The target is the tRNA(fMet)-specific endonuclease VapC.

Target sequence: MLKFMLDTNICIFTIKNKPASVRERFNLNQGKMCISSVTLMELIYGAEKSQMPERNLAVIEGFVSRIDVLDYDAAAATHTGQIRAELARQGRPVGPFDQMIAGHARSRGLIIVTNNTREFERVGGLRTEDWS

Starting nanobody, numbered sequentially along the chain: QVQLVESGGALVQPGGSLRLSCAASGFTVSRYDMRWYRQAPGKEREWVAAITALENGTTYEDSVKGRFTISRDDARNTVYLQMNSLKPEDTAVYYCAAMPSVAYLGQPGATTSLHWGQGTQVTVSS

A model of the two together, with the target as the first chain:
């Protein structure tokens, strides 16, 4: 049963094993983790713009082989729209991709794993953990 | 239509070996992220091993490292799991699963949903 949605930074920390605590927690939670296809898009962008796209895509492939990728769907978009409106009323915008990942996690009742809990804590109905 | 058919599950004694096969149709295994999962009675399904399209990268769950080997035969469009030094805790239904490699997700009809086989039973007991 899925429990955790990892944000983009946590994925990068896991891949690089820096800090080691993130990969340790990743290994302990095998079978309970996913990423949004929005996070996949960010990882693919990083690989495609790099000096070694094919090698970096293979690294992402290895990482993705251990987790689920969830398609960003209408339920995720609905929650994202609600979150955007709420944060706009507070005058505290969050980055557009972080808003989408938050909406996706909330729509599925998942805990967001992030090193930036301060940013996500402002989202109502969203649980966060920092594995770093 | 994507189909995966596992075979090779059996009853074996502790310390024994088995090779599982996953025959694929409707796609080319060399372009896919091919995985093995297992589910013991009363437990959640768990990831066991994967073989990637790019660089034929292999990854393993910690408890099976050094004992299990995933491999691919492109000519037969088949993925294997060689299981050595089997233990009673390896008892489970083993499932093959697949999705297009991230390098090929831009193809029409590609999806991140895993396609699953029906499973093959492995039982390790005296």
């Amino acid at each position: 049963m899925l429990k955790f949605m990892l944000d983009t930074n946590i994925c990068i920390f896991t891949i690089k094993n820096k800090p080691a605590s993130v990969r340790e927690r990743f290994n302990l939670n095998q079978g309970k983790m996913c990423i949004s296809s929005v996070t996949l898009m960010e990882l693919i962008y990083g690989a495609e713009k790099s000096q070694m796209p094919e090698r970096n895509l293979a690294v992402i492939e290895g990482f993705v082989s251990r987790i689920d990728v969830l398609d960003y769907d209408a339920a995720a978009a609905t929650h994202t729209g609600q979150i955007r409106a709420e944060l706009a009323r507070q005058g505290r915008p969050v980055g557009p991709f972080d808003q989408m990942i938050a909406g996706h996690a909330r729509s599925r009742g998942l805990i967001i794993v992030t090193n930036n809990t301060r940013e996500f804590e402002r989202v109502g109905g969203l649980r966060t953990e920092d594995w770093s | 239509q994507v189909q995966l058919v596992e075979s090779g599950g059996a009853l074996v004694q502790p310390g024994g070996s088995l090779r599982l096969s996953c025959a694929a149709s409707g796609f080319t295994v060399s372009r896919y992220d091919m995985r093995w999962y297992r589910q013991a009675p009363g437990k959640e399904r768990e990831w066991v091993a994967a073989i990637t399209a790019l660089e034929n990268g292999t990854t393993y769950e910690d408890s099976v490292k050094g004992r299990f080997t995933i491999s691919r035969d492109d000519a037969r469009n088949t993925v294997y799991l060689q299981m050595n030094s089997l233990k009673p805790e390896d008892t489970a239904v083993y499932y093959c699963a697949a999705m297009p490699s991230v390098a090929y997700l831009g193809q029409p009809g590609a999806t991140t949903s895993l396609h699953w086989g029906q499973g093959t039973q492995v039982t390790v007991s005296s």

Every structure and binding effect described here is a computational prediction, not a measurement.

Trial 1 makes the mutation R35->Q in CDR1, and predicted binding is greatly reduced. In the starting design, which is the initial reference, binder R35 hydrogen-bonds to the backbone of target V64, S65 and I67 and rests against S65. Glutamine is shorter and uncharged, and probably cannot span these backbone groups. The variant has no reliable pose in which to check this.

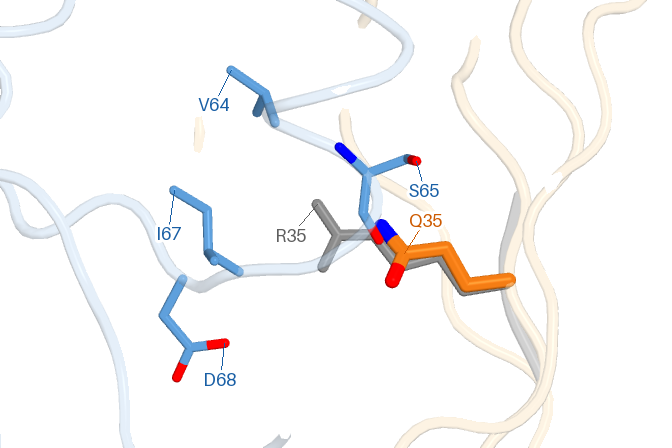
R35->Q overlaid on the reference pose near target V64, S65, I67 and D68, with the old side chain gray, the new one orange and target residues blue. In every panel, a dashed line is a polar contact in that particular model; the description keeps to bonds found in a majority of the models.

Trial 2 combines R35->Y with L54->I in CDR2, a pair predicted to be very harmful. Tyrosine lacks arginine's fan of hydrogen-bond donors, and isoleucine reshapes a side chain that lies against target L57, A58 and E61. The variant cannot be placed with confidence, and either mutation could be responsible.

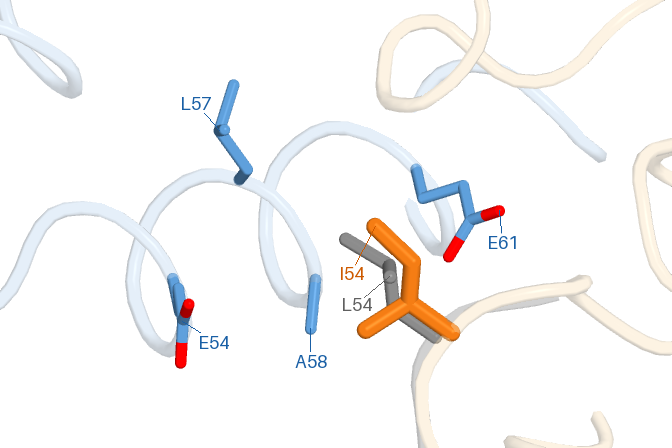
L54->I overlaid on the reference pose, with target E54, L57, A58 and E61.

In trial 3, E55->G in CDR2 sharply reduces predicted binding. Binder E55 sits against target A58 in the reference. Glycine removes that side chain and may also loosen the loop that holds target E61, but no dependable pose emerges, and the lost contact alone hardly explains so large an effect.

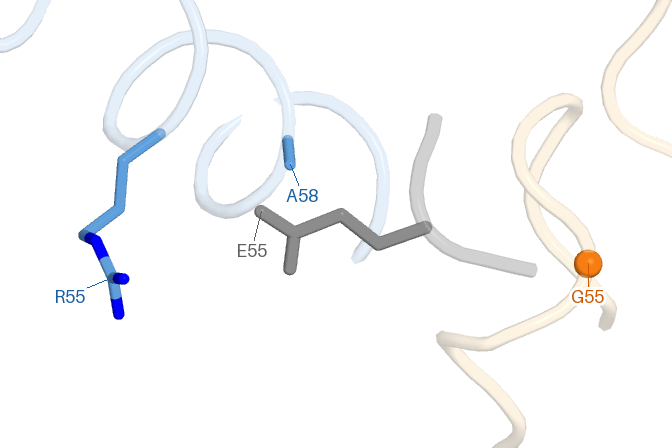
E55->G overlaid on the reference pose, with target R55 and A58.

Trial 4 changes CDR3 with S101->E and L105->N, and predicted binding is much reduced. In the reference, binder S101 hydrogen-bonds to target E61, while binder L105 only grazes target L40. A glutamate facing E61 would plausibly be repelled, though the variant's pose is uncertain and the two effects cannot be separated.

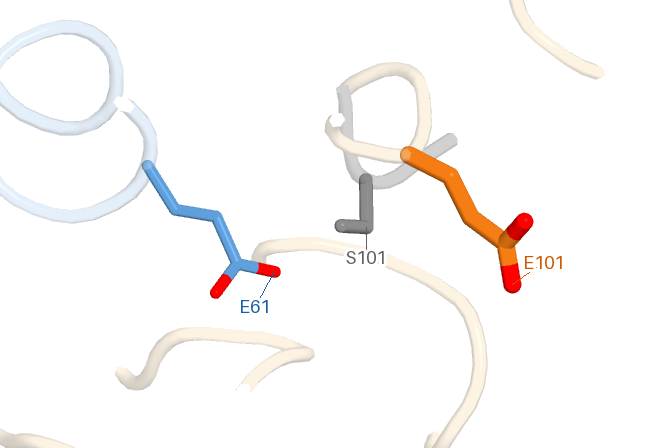
S101->E overlaid on the reference pose beside target E61.

Trial 5, A53->V in CDR2, is predicted to be very helpful, and the variant becomes the reference. Alanine and valine make the same hydrogen bond from their backbone to target E61, so the contacts do not explain the gain. One possibility is that the branched side chain steadies the loop.

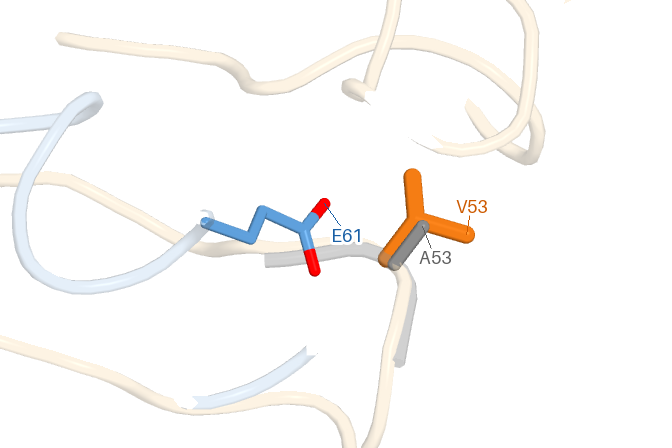
A53->V beside target E61.

Trial 6 adds T59->D in CDR2 and S113->K in CDR3. Predicted binding is improved, and both are carried forward. Binder T59 only brushes target S65 and R66, whereas the negatively charged D59 forms a salt bridge with R66. Binder position 113 has no lasting target contact as either serine or lysine. The salt bridge is a plausible source of the gain, but neither mutation is tested alone.

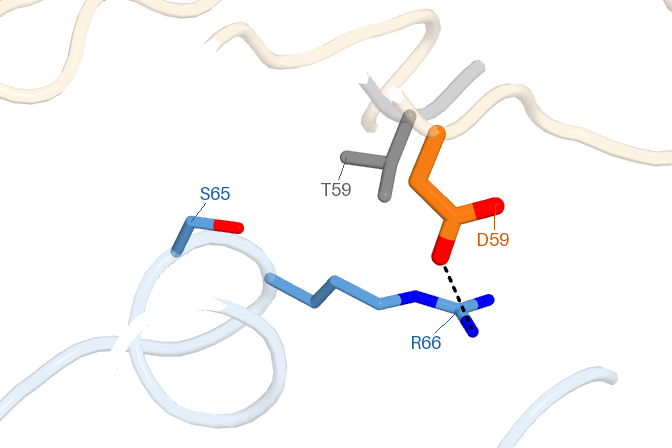
T59->D with target S65 and R66.

With L54->N and T112->K, trial 7 greatly reduces predicted binding. Asparagine puts a polar amide where binder L54 offers a nonpolar surface to the target helix. In CDR3, binder T112 lies against target V69 and hydrogen-bonds to its backbone and to target D71. Lysine could complement the charge of D71 but may be too long to keep that close fit. No trustworthy pose shows which change matters more.

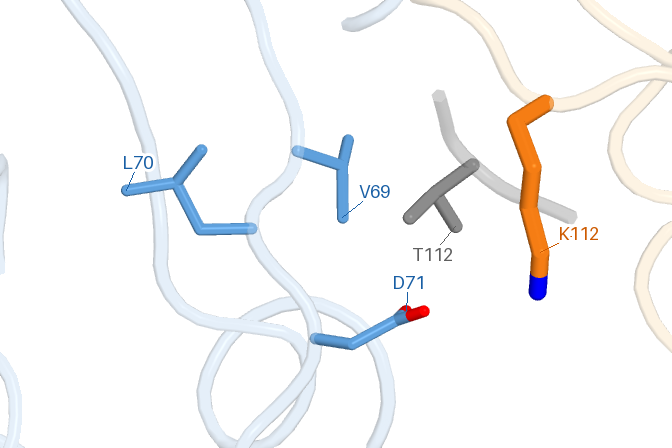
T112->K overlaid on the reference pose, with target V69, L70 and D71.

Trial 8 tests S101->N alone, which is predicted to be very harmful. The serine hydroxyl hydrogen-bonds to target E61, and although asparagine can also donate hydrogen bonds, the variant finds no convincing pose. Since asparagine is neutral, size and geometry appear to matter here even without charge repulsion.

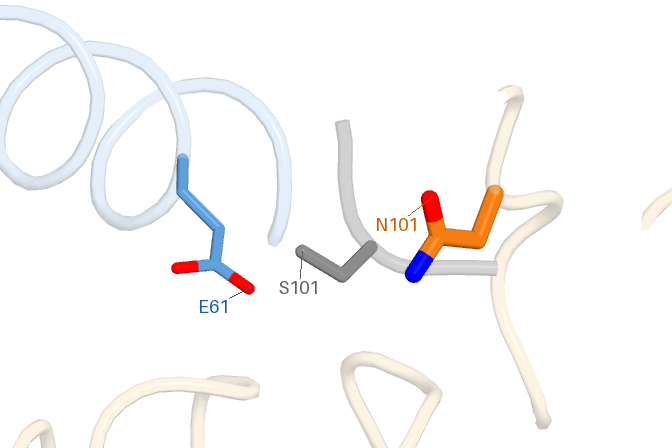
S101->N overlaid on the reference pose beside target E61.

In trial 9, D33->I in CDR1 improves predicted binding and joins the reference. Before the change, binder D33 touches target E61, bringing two negative charges close together. I33 lies against target E61 and S65, and the backbone of binder V102 gains a hydrogen bond to E61. Isoleucine probably relieves the repulsion while covering the helix surface.

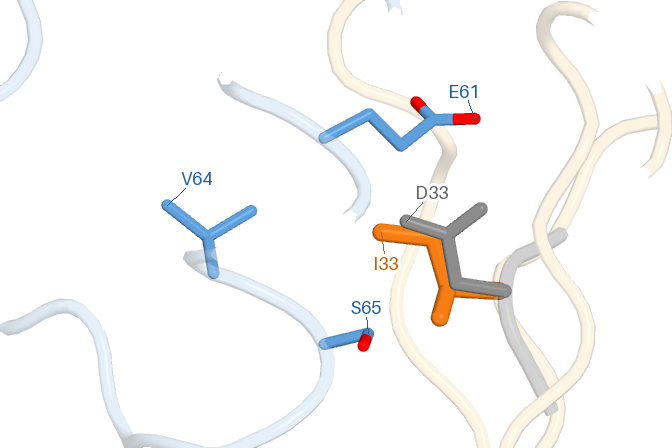
D33->I with target E61, V64 and S65.

Trial 10 pairs R35->Q with T52->L in CDR2, and predicted binding is strongly reduced. Binder Q35 loses arginine's hydrogen bonds to the target backbone and scarcely reaches target S65. Binder L52 keeps threonine's contact with target E61 and adds G62. Elsewhere, binder I33 parts from target S65, and binder T112 loses its hydrogen bond to target D71. Given trial 1, R35->Q is the likelier cause.

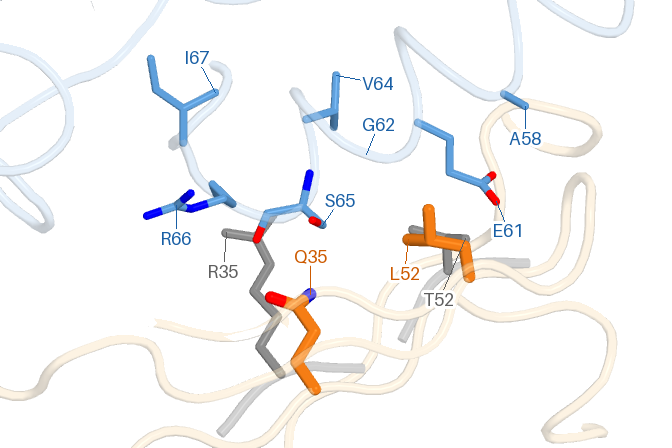
R35->Q and T52->L with target A58, E61, G62, V64, S65 and I67.

R35->N, in trial 11, is predicted to be very harmful. Asparagine only skims target S65 and makes none of arginine's backbone hydrogen bonds. Binder W47, S101 and T112 also lose their hydrogen bonds to the target's S65 backbone, E61 and V69 backbone, respectively. These scattered losses suggest that R35 holds the wider interface in register.

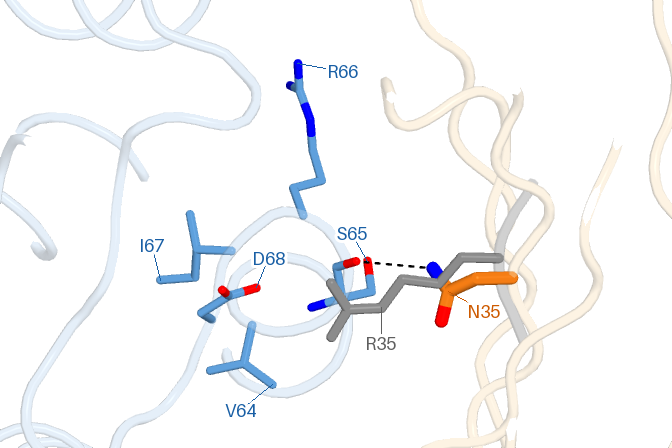
R35->N with target V64, S65, R66, I67 and D68.

Trial 12 makes the mutation T52->Q and leaves predicted binding essentially unchanged, so the reference keeps threonine. Glutamine still touches target E61 and adds hydrogen bonds to the backbone of target A58 and G62. The cost of ordering a flexible polar side chain and stripping away its water may offset those bonds.

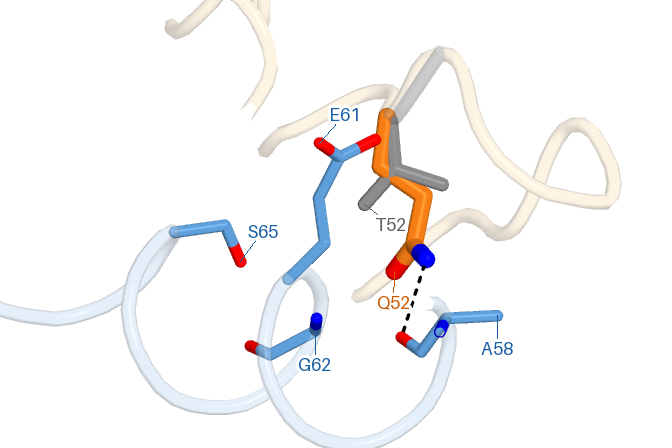
T52->Q with target A58, E61, G62 and S65.

Trial 13 combines G57->S in CDR2 with M99->R in CDR3, and the pair is predicted to be harmful. Binder position 57 makes no stable target contact in either form. Binder M99 lightly touches target V64, while R99 hydrogen-bonds to its backbone. Binder R35 gains a salt bridge with target D68 and binder T112 settles against target D71, but binder W47 loses its hydrogen bond to the target S65 backbone. The contacts give no clear explanation: a second arginine may crowd the site R35 uses, or the loop may need glycine's flexibility.

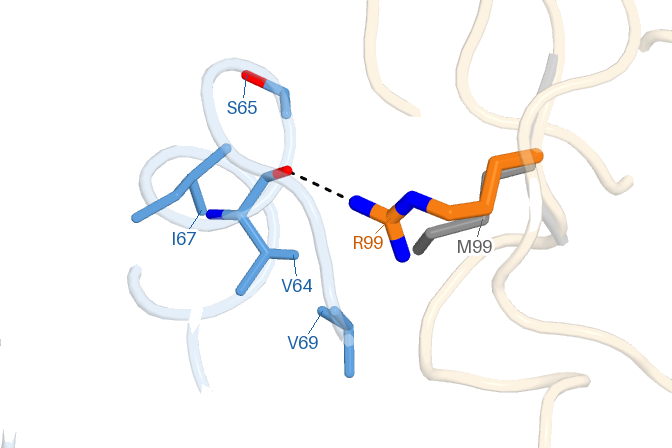
M99->R with target V64, S65, I67 and V69.

In trial 14, T52->I is predicted to be harmless, with no clear benefit, and is not carried forward. Isoleucine extends the contact from target E61 to G62, and the backbone of binder Y60 gains a hydrogen bond to target R66. With polar glutamine and nonpolar isoleucine both matching threonine, position 52 looks tolerant.

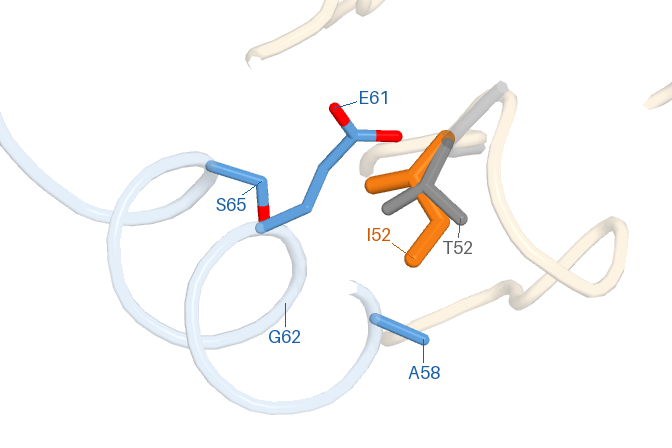
T52->I with target A58, E61, G62 and S65.

Trial 15 brings together E55->S and S101->N, and predicted binding is greatly reduced. In this reference, binder E55 lies against target R55 and A58 and forms a salt bridge with R55, while serine makes only glancing contact with target A58 and E61. Binder N101 touches target E61 without hydrogen-bonding to it, and the bond from the binder V102 backbone to E61 also disappears. Trial 8 suggests that S101->N could be enough to cause the drop, so the share of E55->S is unknown.

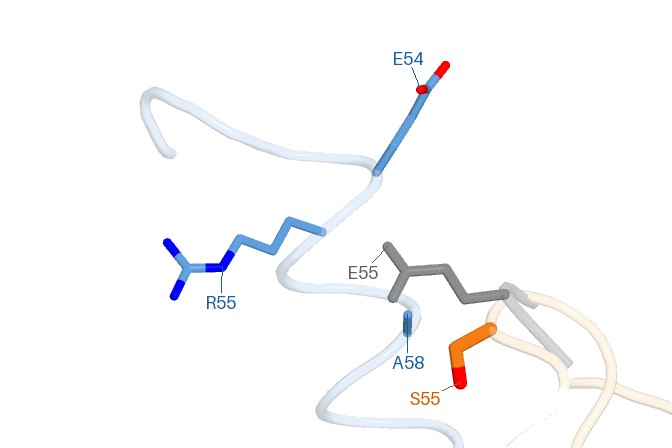
E55->S with target E54, R55 and A58.

The best design overall is the reference from trial 9. It carries D33->I, A53->V, T59->D and S113->K, its modelled interface is confident, and its predicted binding is greatly improved over the start.

Final sequence: QVQLVESGGALVQPGGSLRLSCAASGFTVSRYIMRWYRQAPGKEREWVAAITVLENGTDYEDSVKGRFTISRDDARNTVYLQMNSLKPEDTAVYYCAAMPSVAYLGQPGATTKLHWGQGTQVTVSS

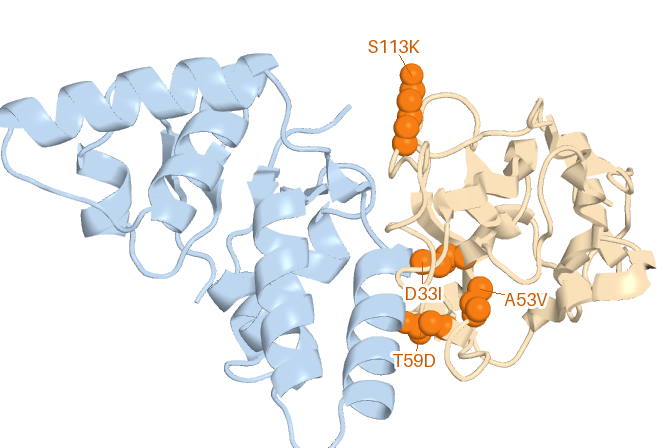
The final complex, with the target pale blue, the binder pale orange and side chains that differ from the start as orange spheres.

Against VapC, the predictions favor arginine at binder position 35, where its long side chain reaches the backbone of target V64, S65 and I67. Around target E61, they favor a small hydroxyl at binder position 101, nonpolar isoleucine at 33 and valine over alanine at 53, with backbone hydrogen bonds from 53, 54 and 102. Acidic side chains appear to suit binder positions 55 and 59, opposite target R55 and R66, though D59 is tested only alongside K113.

The modelled interface also rests on the binder's nonpolar L54 against the target helix and its T112 hydroxyl at target V69 and D71, both changed only in pairs. Binder W47, never varied, covers target Q30 and R66. Binder position 52 accepts glutamine or isoleucine, but their extra contacts bring no predicted gain. The predictions disfavor replacing binder R35, enlarging S101, putting glycine at 55, combining serine at 57 with arginine at 99, and placing negative charge beside target E61.